# A nanobody against Immunity protein 53

## The starting design and how it sits

The starting design is a 124-residue nanobody (VHH) that lays its three CDR loops and part of its framework against a mostly helical patch of Immunity protein 53.

Target sequence: MDQALYSEVTLKYLIQNHIEFSENVDFKEDKSFECSVKSMSGNRFLWISTYDLEITIGFENSEKECDWHFHIGSSGGNNQHEELKELTKELNKILSNEQVFILENDKYIPFDKNERSAVKENKKLFVWGEI

Starting nanobody: QVKLEESGGGLVQAGGSLRLSCAASERLSSDSFVAWFRQAPGAEREFVAVISWNDGDAYYADSVKGRFTISRDNAKVTVYLQMNNLKREDTAVYFCAVFLFYSSSETLGLYKYWGQGTQVTVSS

Here is the predicted structure of the unmutated complex.
């Protein structure tokens, strides 16, 4: 899979399914792109990258400091259709406020609300719409 | 440079229908997407519907799903928004936008072109 084609297919999918990402797209010299959507407060960006034939999703602040990131699928782009289905699933979980985050050391970290240890610590939970 | 001209807006009673048109000044590549957005006074612009120029696949905002239909006419280089069962909340300026995707061995990019908007006013 050539990088430009991988990026093109990914971006077209995002325009059709998550058009809000079309507002902030940064094309790179290697033919990958980065795009993002700003949180309500403006303190975080939910970003997506196609670097090195791999879809990456994560949070970062305005200084490009990463809270977390996650790679969807394996490098090489051999199963991009399934990668895009998984990307949509993860984006929907975040954007619909289903995915929960915990704030630790000024980082919003994905949190499984069924995790017993974190429930015992009584930490405040956040969703995308509160960030 | 693509120029977009919206038409078909106007005043309509709640429960009524309108059909908006968006004519492009030049042919669109099969890689293009055409979308409708709207903006009510004092609000941020919001997505309404998008159509792929290639295959006509469409996606809608939840607030209009089942009431609005986006379609295209390739020969006229025109996109339509059929708006049925209109509600007062649909009152806004409606904007057409073309997302013109381009890719080559040397360049990857996305051009966005906006129309000037057409007013839709829904009265009770």
């Amino acid at each position: 899979m050539d990088q430009a084609l991988y990026s093109e297919v990914t971006l077209k999918y995002l325009i059709q399914n998550h058009i809000e990402f079309s507002e902030n797209v940064d094309f790179k010299e290697d033919k990958s792109f980065e795009c993002s959507v700003k949180s309500m407060s403006g303190n975080r960006f939910l970003w997506i990258s196609t670097y090195d034939l791999e879809i990456t999703i994560g949070f970062e602040n305005s200084e490009k400091e990463c809270d977390w990131h996650f790679h969807i699928g394996s490098s090489g782009g051999n199963n991009q259709h399934e990668e895009l289905k998984e990307l949509t699933k993860e984006l929907n979980k975040i954007l619909s406020n289903e995915q929960v985050f915990i704030l630790e050391n000024d980082k919003y970290i994905p949190f499984d609300k069924n995790e017993r240890s974190a429930v015992k610590e009584n930490k405040k939970l956040f969703v995308w719409g509160e960030i | 440079q693509v120029k977009l001209e919206e038409s078909g807006g106007g005043l309509v009673q709640a429960g009524g229908s309108l059909r908006l048109s968006c004519a492009a000044s030049e042919r669109l590549s099969s890689d293009s997407f055409v979308a409708w957005f709207r903006q009510a006074p004092g609000a941020e612009r919001e997505f309404v519907a998008v159509i792929s120029w290639n295959d006509g696949d469409a996606y809608y905002a939840d607030s209009v799903k089942g009431r609005f239909t986006i379609s295209r006419d390739n020969a006229k280089v025109t996109v339509y928004l059929q708006m049925n069962n209109l509600k007062r909340e649909d009152t806004a300026v409606y904007f057409c936008a073309v997302f013109l995707f381009y890719s080559s061995s040397e360049t990857l990019g996305l051009y966005k072109y906006w129309g000037q908007g057409t007013q839709v006013t829904v009265s009770s």

Residues are numbered sequentially along each chain, not by an antibody scheme. The binder's F37, F47, V50 and F99 gather around target I19, while its F33 and F101 cover target L11, K12, I15 and Q16. Binder L108 and L110 reach target F27, on a strand. Salt bridges join binder D31 to target K12 and binder R45 to target E23.

All structures and outcomes here are computed predictions, not laboratory measurements.

## The helix face and the neighbouring strands

Q: Round 1 makes F99W+G109N, both in CDR3. How does the design fare?

A: It ranks lower than the start, which is retained. Beforehand, F99 rests on target I19 and S22, and G109 grazes target F27. The variant cannot be placed reliably, so its contacts are unknown. Both changes add bulk and might crowd the interface, but neither can be singled out.

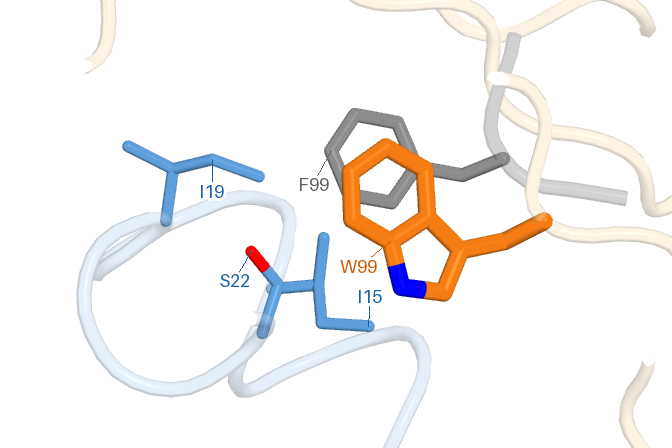
F99W beside target I15, I19 and S22, with the old side chain in gray, the new one in orange and target residues in blue. The close-ups each come from a single predicted structure, whose polar contacts are dashed; only those that persist from model to model count as bonds in the text.

Q: What comes of V50I, in CDR2, in round 2?

A: The modelled interface improves, and V50I is carried forward. Valine lies against target I19, whereas isoleucine meets target I15, and binder F99 loses its contact with target S22. The extra carbon keeps the side chain hydrophobic and plausibly gives it a better reach along this nonpolar part of the helix.

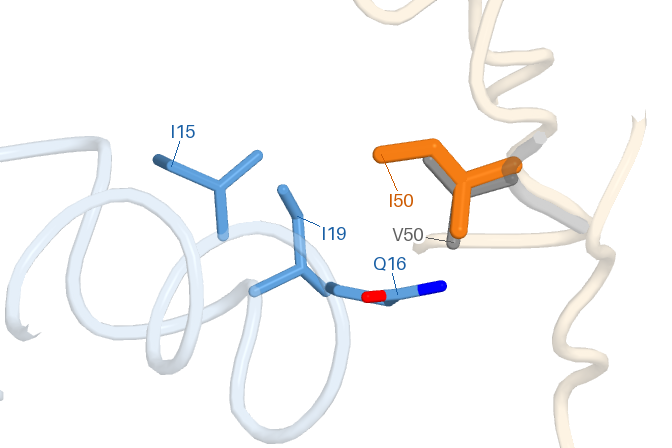
V50I with target I15, I19 and Q16.

Q: Round 3 pairs a CDR1 change with one in CDR3, L28P+L110R. What follows?

A: This is a far poorer predicted binder than the best design so far, and it is dropped. L28 has no lasting target contact, while L110 at this stage sits on target L11 and F27. No dependable pose emerges afterwards. A charged arginine probably suits that oily patch badly, although proline could also distort CDR1.

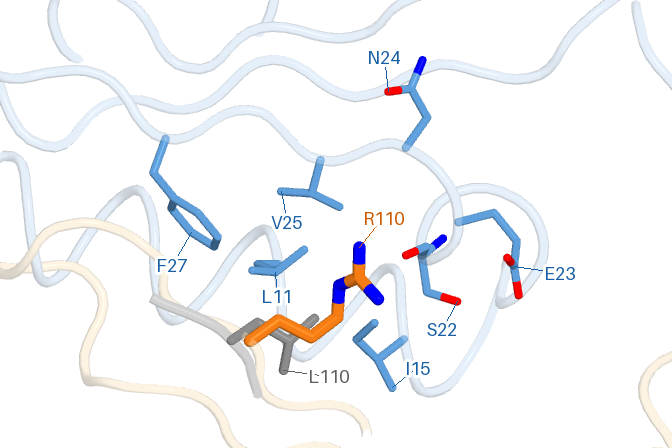
L110R laid onto the earlier design's pose, near target L11, I15 and F27.

Q: How does L108F, in CDR3, compare in round 4?

A: It ranks about level, so L108 stays. Leucine touches target S7 and F27, and phenylalanine extends that to E8 and L11. Meanwhile binder L110 lets go of target L11, so the larger ring may simply take over surface that a neighbour already covers.

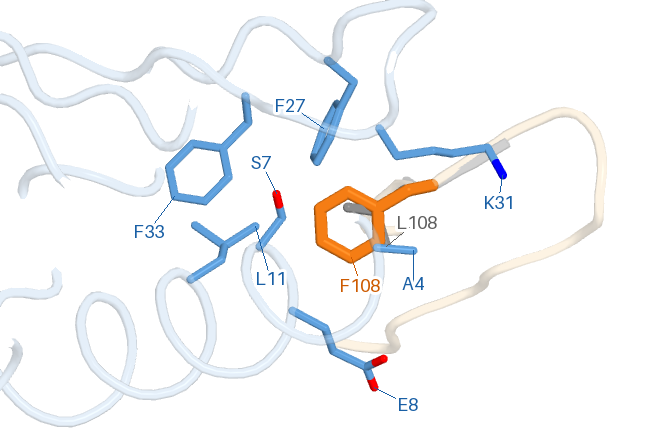
L108F among target S7, E8, L11 and F27.

## The middle of the helix

Q: Round 5 tries F33I in CDR1. What is the effect?

A: The variant underperforms in silico and is set aside. Isoleucine meets the same target residues as phenylalanine, K12, I15 and Q16, but the salt bridge from binder D31 to target K12 disappears. A broad, flat ring may support the long lysine side chain better than a smaller, branched group can.

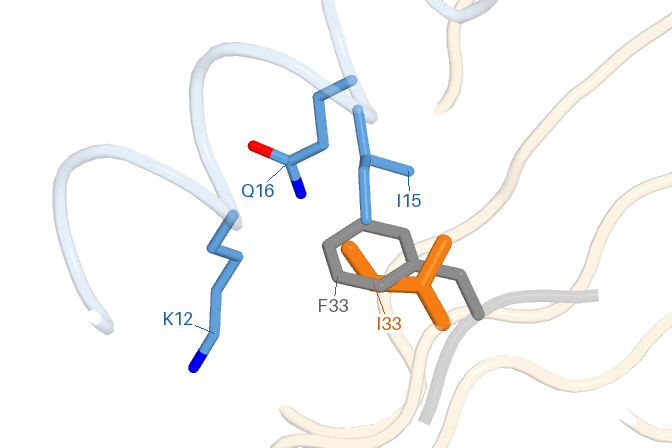
F33I against target K12, I15 and Q16.

Q: What does the CDR3 pair F99T+F101Q do in round 6?

A: The modelled interface deteriorates sharply, and both phenylalanines stay. In the best design so far, F99 covers target I15 and I19, and F101 covers target L11, K12 and I15. With smaller, polar replacements, the nanobody's position is uncertain. Lost hydrophobic cover is a likely cause, though each change's share is unknown.

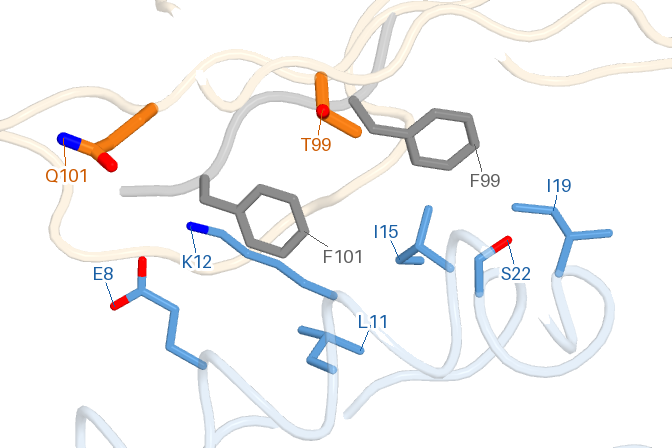
F99T+F101Q laid onto the earlier design's pose, with target L11, K12, I15 and I19.

Q: Round 7 brings Y59L+F99M, in CDR2 and CDR3. Where does it rank?

A: Far lower, so neither change is kept. Y59 had leaned on target Q16, and F99 on target I15 and I19; the variant yields no trustworthy arrangement. Both replacements are hydrophobic, which suggests that ring shape or size matters at one or both sites.

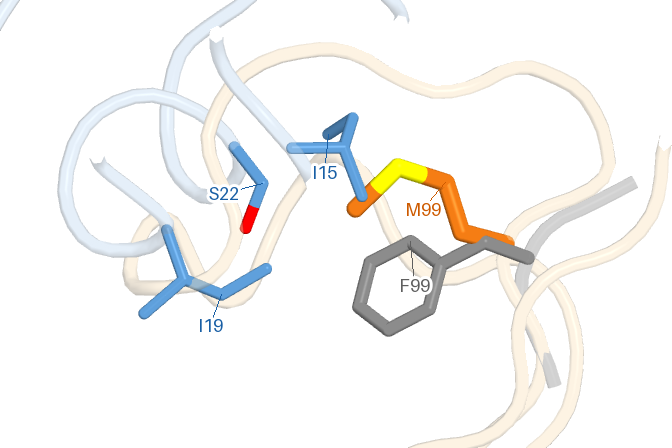
F99M laid onto the earlier design's pose, near target I15, I19 and S22.

Q: What happens with F33Q, in CDR1, in round 8?

A: The result is a poorer predicted binder, and it is discarded. The ring's contacts with target K12, I15 and Q16 give way to a pose too uncertain to interpret. Glutamine can form hydrogen bonds but, like isoleucine, lacks the aromatic face that this position seems to prefer.

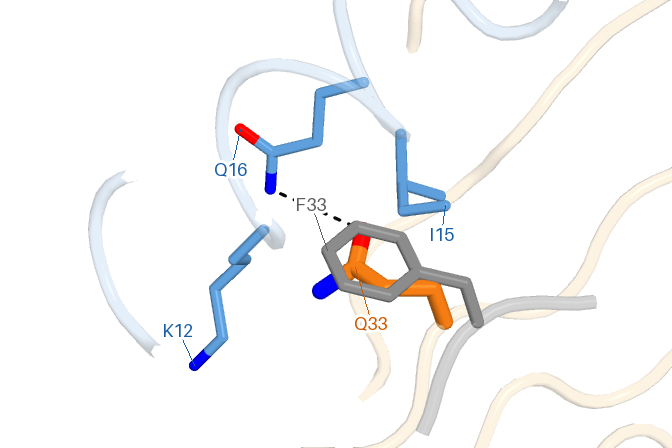
F33Q with target K12, I15 and Q16.

## CDR3 along the strand and helix

Q: Round 9 makes S105N in CDR3. Does the ranking move?

A: Hardly at all, and S105 remains. Either residue hydrogen-bonds to target K31 through its backbone, which may be why the side chain matters little. Elsewhere, binder F99 regains target S22 while binder L110 loses target L11.

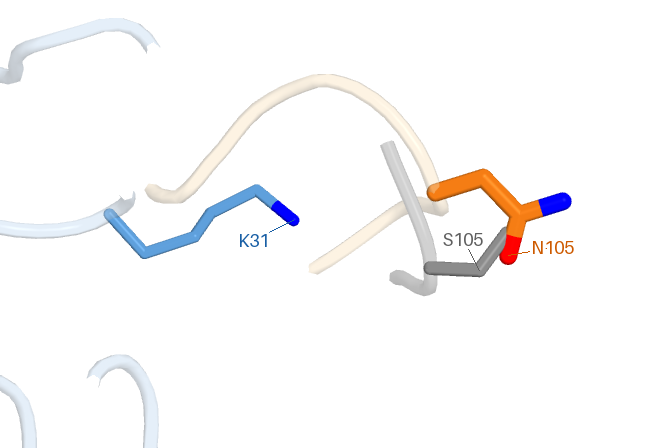
S105N next to target K31.

Q: How does A58T+F101I, in CDR2 and CDR3, perform in round 10?

A: It outperforms the best design so far by a wide margin in silico, and both changes join V50I. A58 has no stable target contact, and T58 only brushes target Q16. I101 meets target L11, K12 and I15, as F101 did.

Around them, the backbone of binder D57 gains a hydrogen bond to target Q16, binder L108 reaches target E8, and binder L110 leaves target L11. A more compact residue at 101 may let the loops settle differently, or threonine may adjust CDR2. Neither change is tested alone, so the credit belongs to the pair.

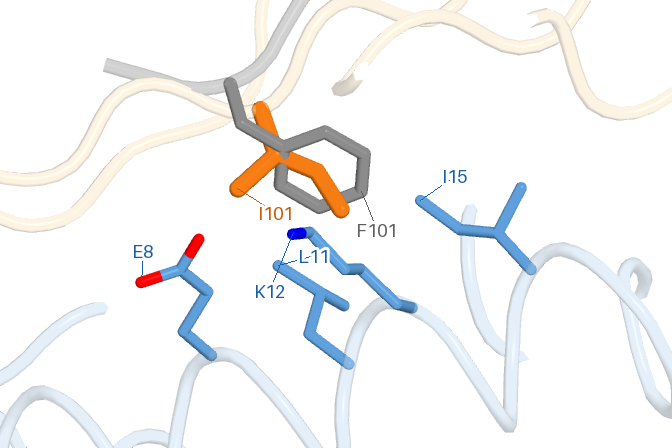
F101I facing target E8, L11, K12 and I15.

Q: Round 11 combines CDR1 and CDR3 changes in F33W+S104D. What results?

A: The design holds roughly level, and the pair is not adopted. Tryptophan keeps the contacts with target K12, I15 and Q16 and adds a hydrogen bond to Q16. S104 skims target K31, whereas D104 finds no regular partner. Binder D57 gains packing against target Q16, but D31 stops packing against target K12 and I101 against target I15, so gains and losses may cancel.

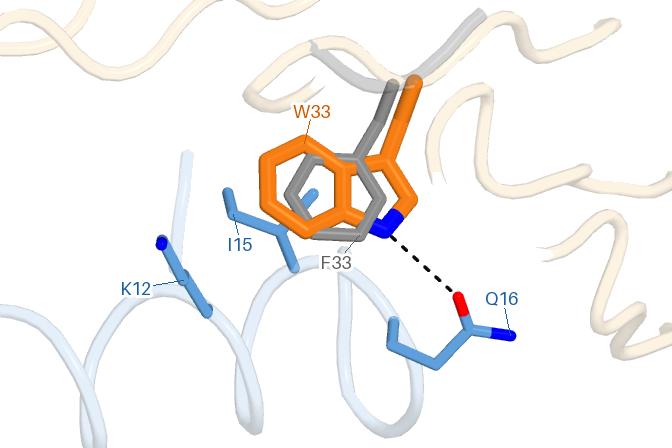
F33W over target K12, I15 and Q16.

Q: What about F99Y, in CDR3, in round 12?

A: It is a comparable predicted binder, and F99 stays. Phenylalanine now touches target I15, I19 and S22; tyrosine keeps I15 and I19, and binder K112 gains a hydrogen bond to the backbone of target E23. The shared six-membered ring appears to do the main work.

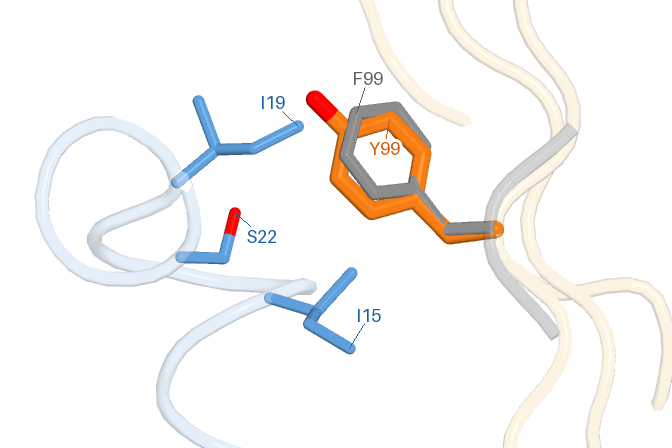
F99Y alongside target I15, I19 and S22.

## The hydrophobic centre and its polar rim

Q: Round 13 tests I50V+S104Y, in CDR2 and CDR3. How does it turn out?

A: It ranks far lower and is dropped. I50 contacts target I15, whereas the restored valine contacts target Q16. Position 104 loses its faint touch on target K31 and gains no steady partner. The direction agrees with round 2, but tyrosine may contribute, and these contacts alone do not explain so large a fall.

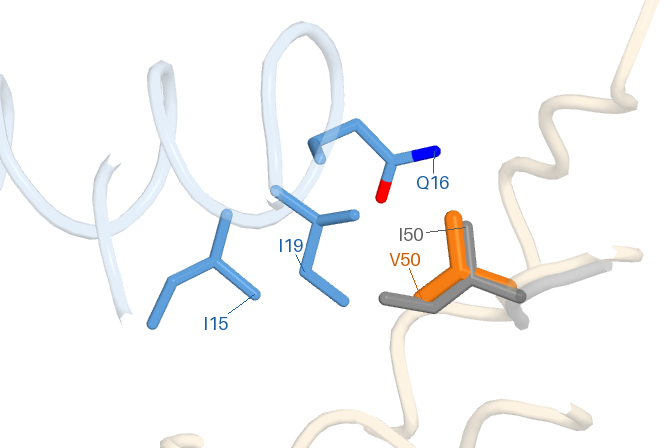
I50V near target I15, Q16 and I19.

Q: In round 14, what does D55N in CDR2 do?

A: The ranking is essentially unchanged, and D55 remains. Neither aspartate nor asparagine engages the target consistently, so the negative charge here probably has little bearing on the interface.

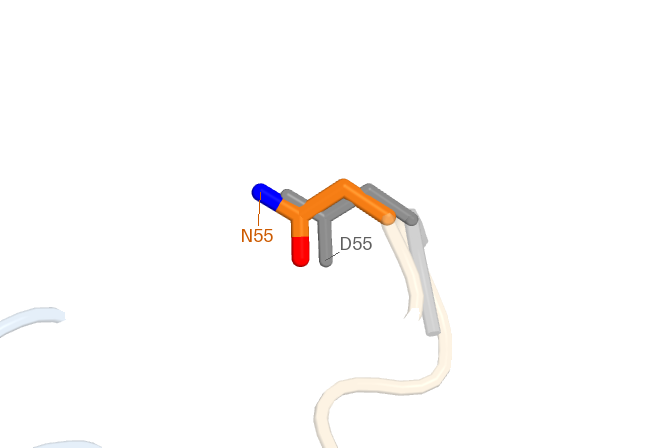
D55N, with no target residue close enough to be drawn.

Q: Round 15 introduces I101D+G109V in CDR3. What is the outcome?

A: The variant underperforms badly in silico and is not kept. I101 had nestled against target L11, K12 and I15, with G109 just reaching target F27; now no pose is convincing. Burying aspartate's charge beside nonpolar residues is likely costly, and valine may strain a loop that needs glycine's flexibility.

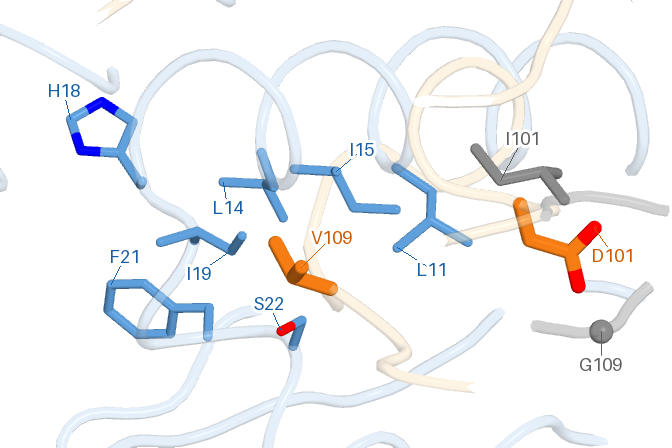
I101D+G109V laid onto the earlier design's pose, with target L11, I15 and I19.

Q: How does D31N+Y59H, in CDR1 and CDR2, fare in round 16?

A: It is a better predicted binder, and both changes are kept. D31 forms a salt bridge with target K12 but sits near the likewise negative target E8. Neutral N31 hydrogen-bonds to both and still rests against K12. H59 settles on target N17, where Y59 only grazed Q16 and N17. Relief of charge repulsion is a plausible reason, but its effect cannot be separated from the histidine's.

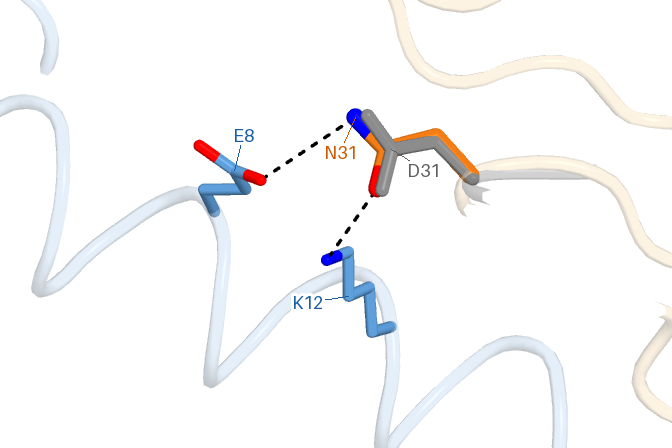
D31N with target E8 and K12.

## The whole interface

The best design overall carries D31N+V50I+A58T+Y59H+F101I. It ranks far higher than the start, and its interface is predicted with confidence.

Final sequence: QVKLEESGGGLVQAGGSLRLSCAASERLSSNSFVAWFRQAPGAEREFVAIISWNDGDTHYADSVKGRFTISRDNAKVTVYLQMNNLKREDTAVYFCAVFLIYSSSETLGLYKYWGQGTQVTVSS

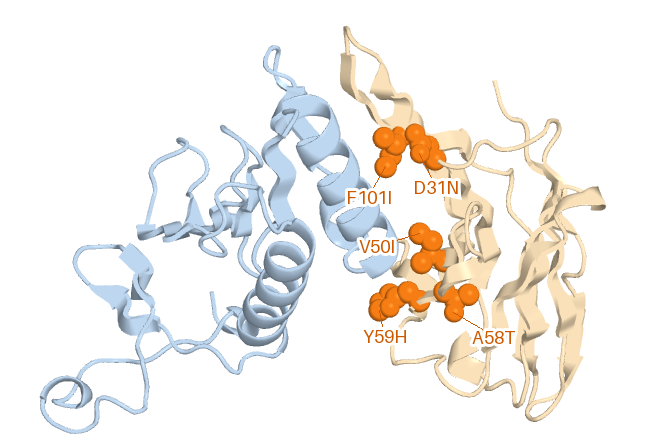
The final complex, with the target in pale blue, the binder in pale orange and side chains that differ from the start as orange spheres.

The predictions favor hydrophobic cover over target L11, I15, I19 and F27, supplied by binder F33, F37, F47, I50, F99, I101, L108 and L110. Shape matters too: they prefer an aromatic ring at binder position 33, phenylalanine or tyrosine at 99, and isoleucine over valine at 50. Isoleucine at 101 does well together with T58, and 108 accepts leucine or phenylalanine.

At the rim, they favor neutral N31 facing the opposite charges of target E8 and K12, in combination with H59 against target N17. Binder D57, S103, S105 and K112 complete the edge with hydrogen bonds to target Q16, E8, K31 and S22, respectively.

The predictions argue against giving up the ring at binder position 33. Less directly, since these changes come in pairs, they also discourage polar or charged residues at 101, arginine at 110, tryptophan, methionine or threonine at 99, and replacing G109. Extra contacts from a larger side chain need not raise the predicted affinity when its neighbours lose theirs.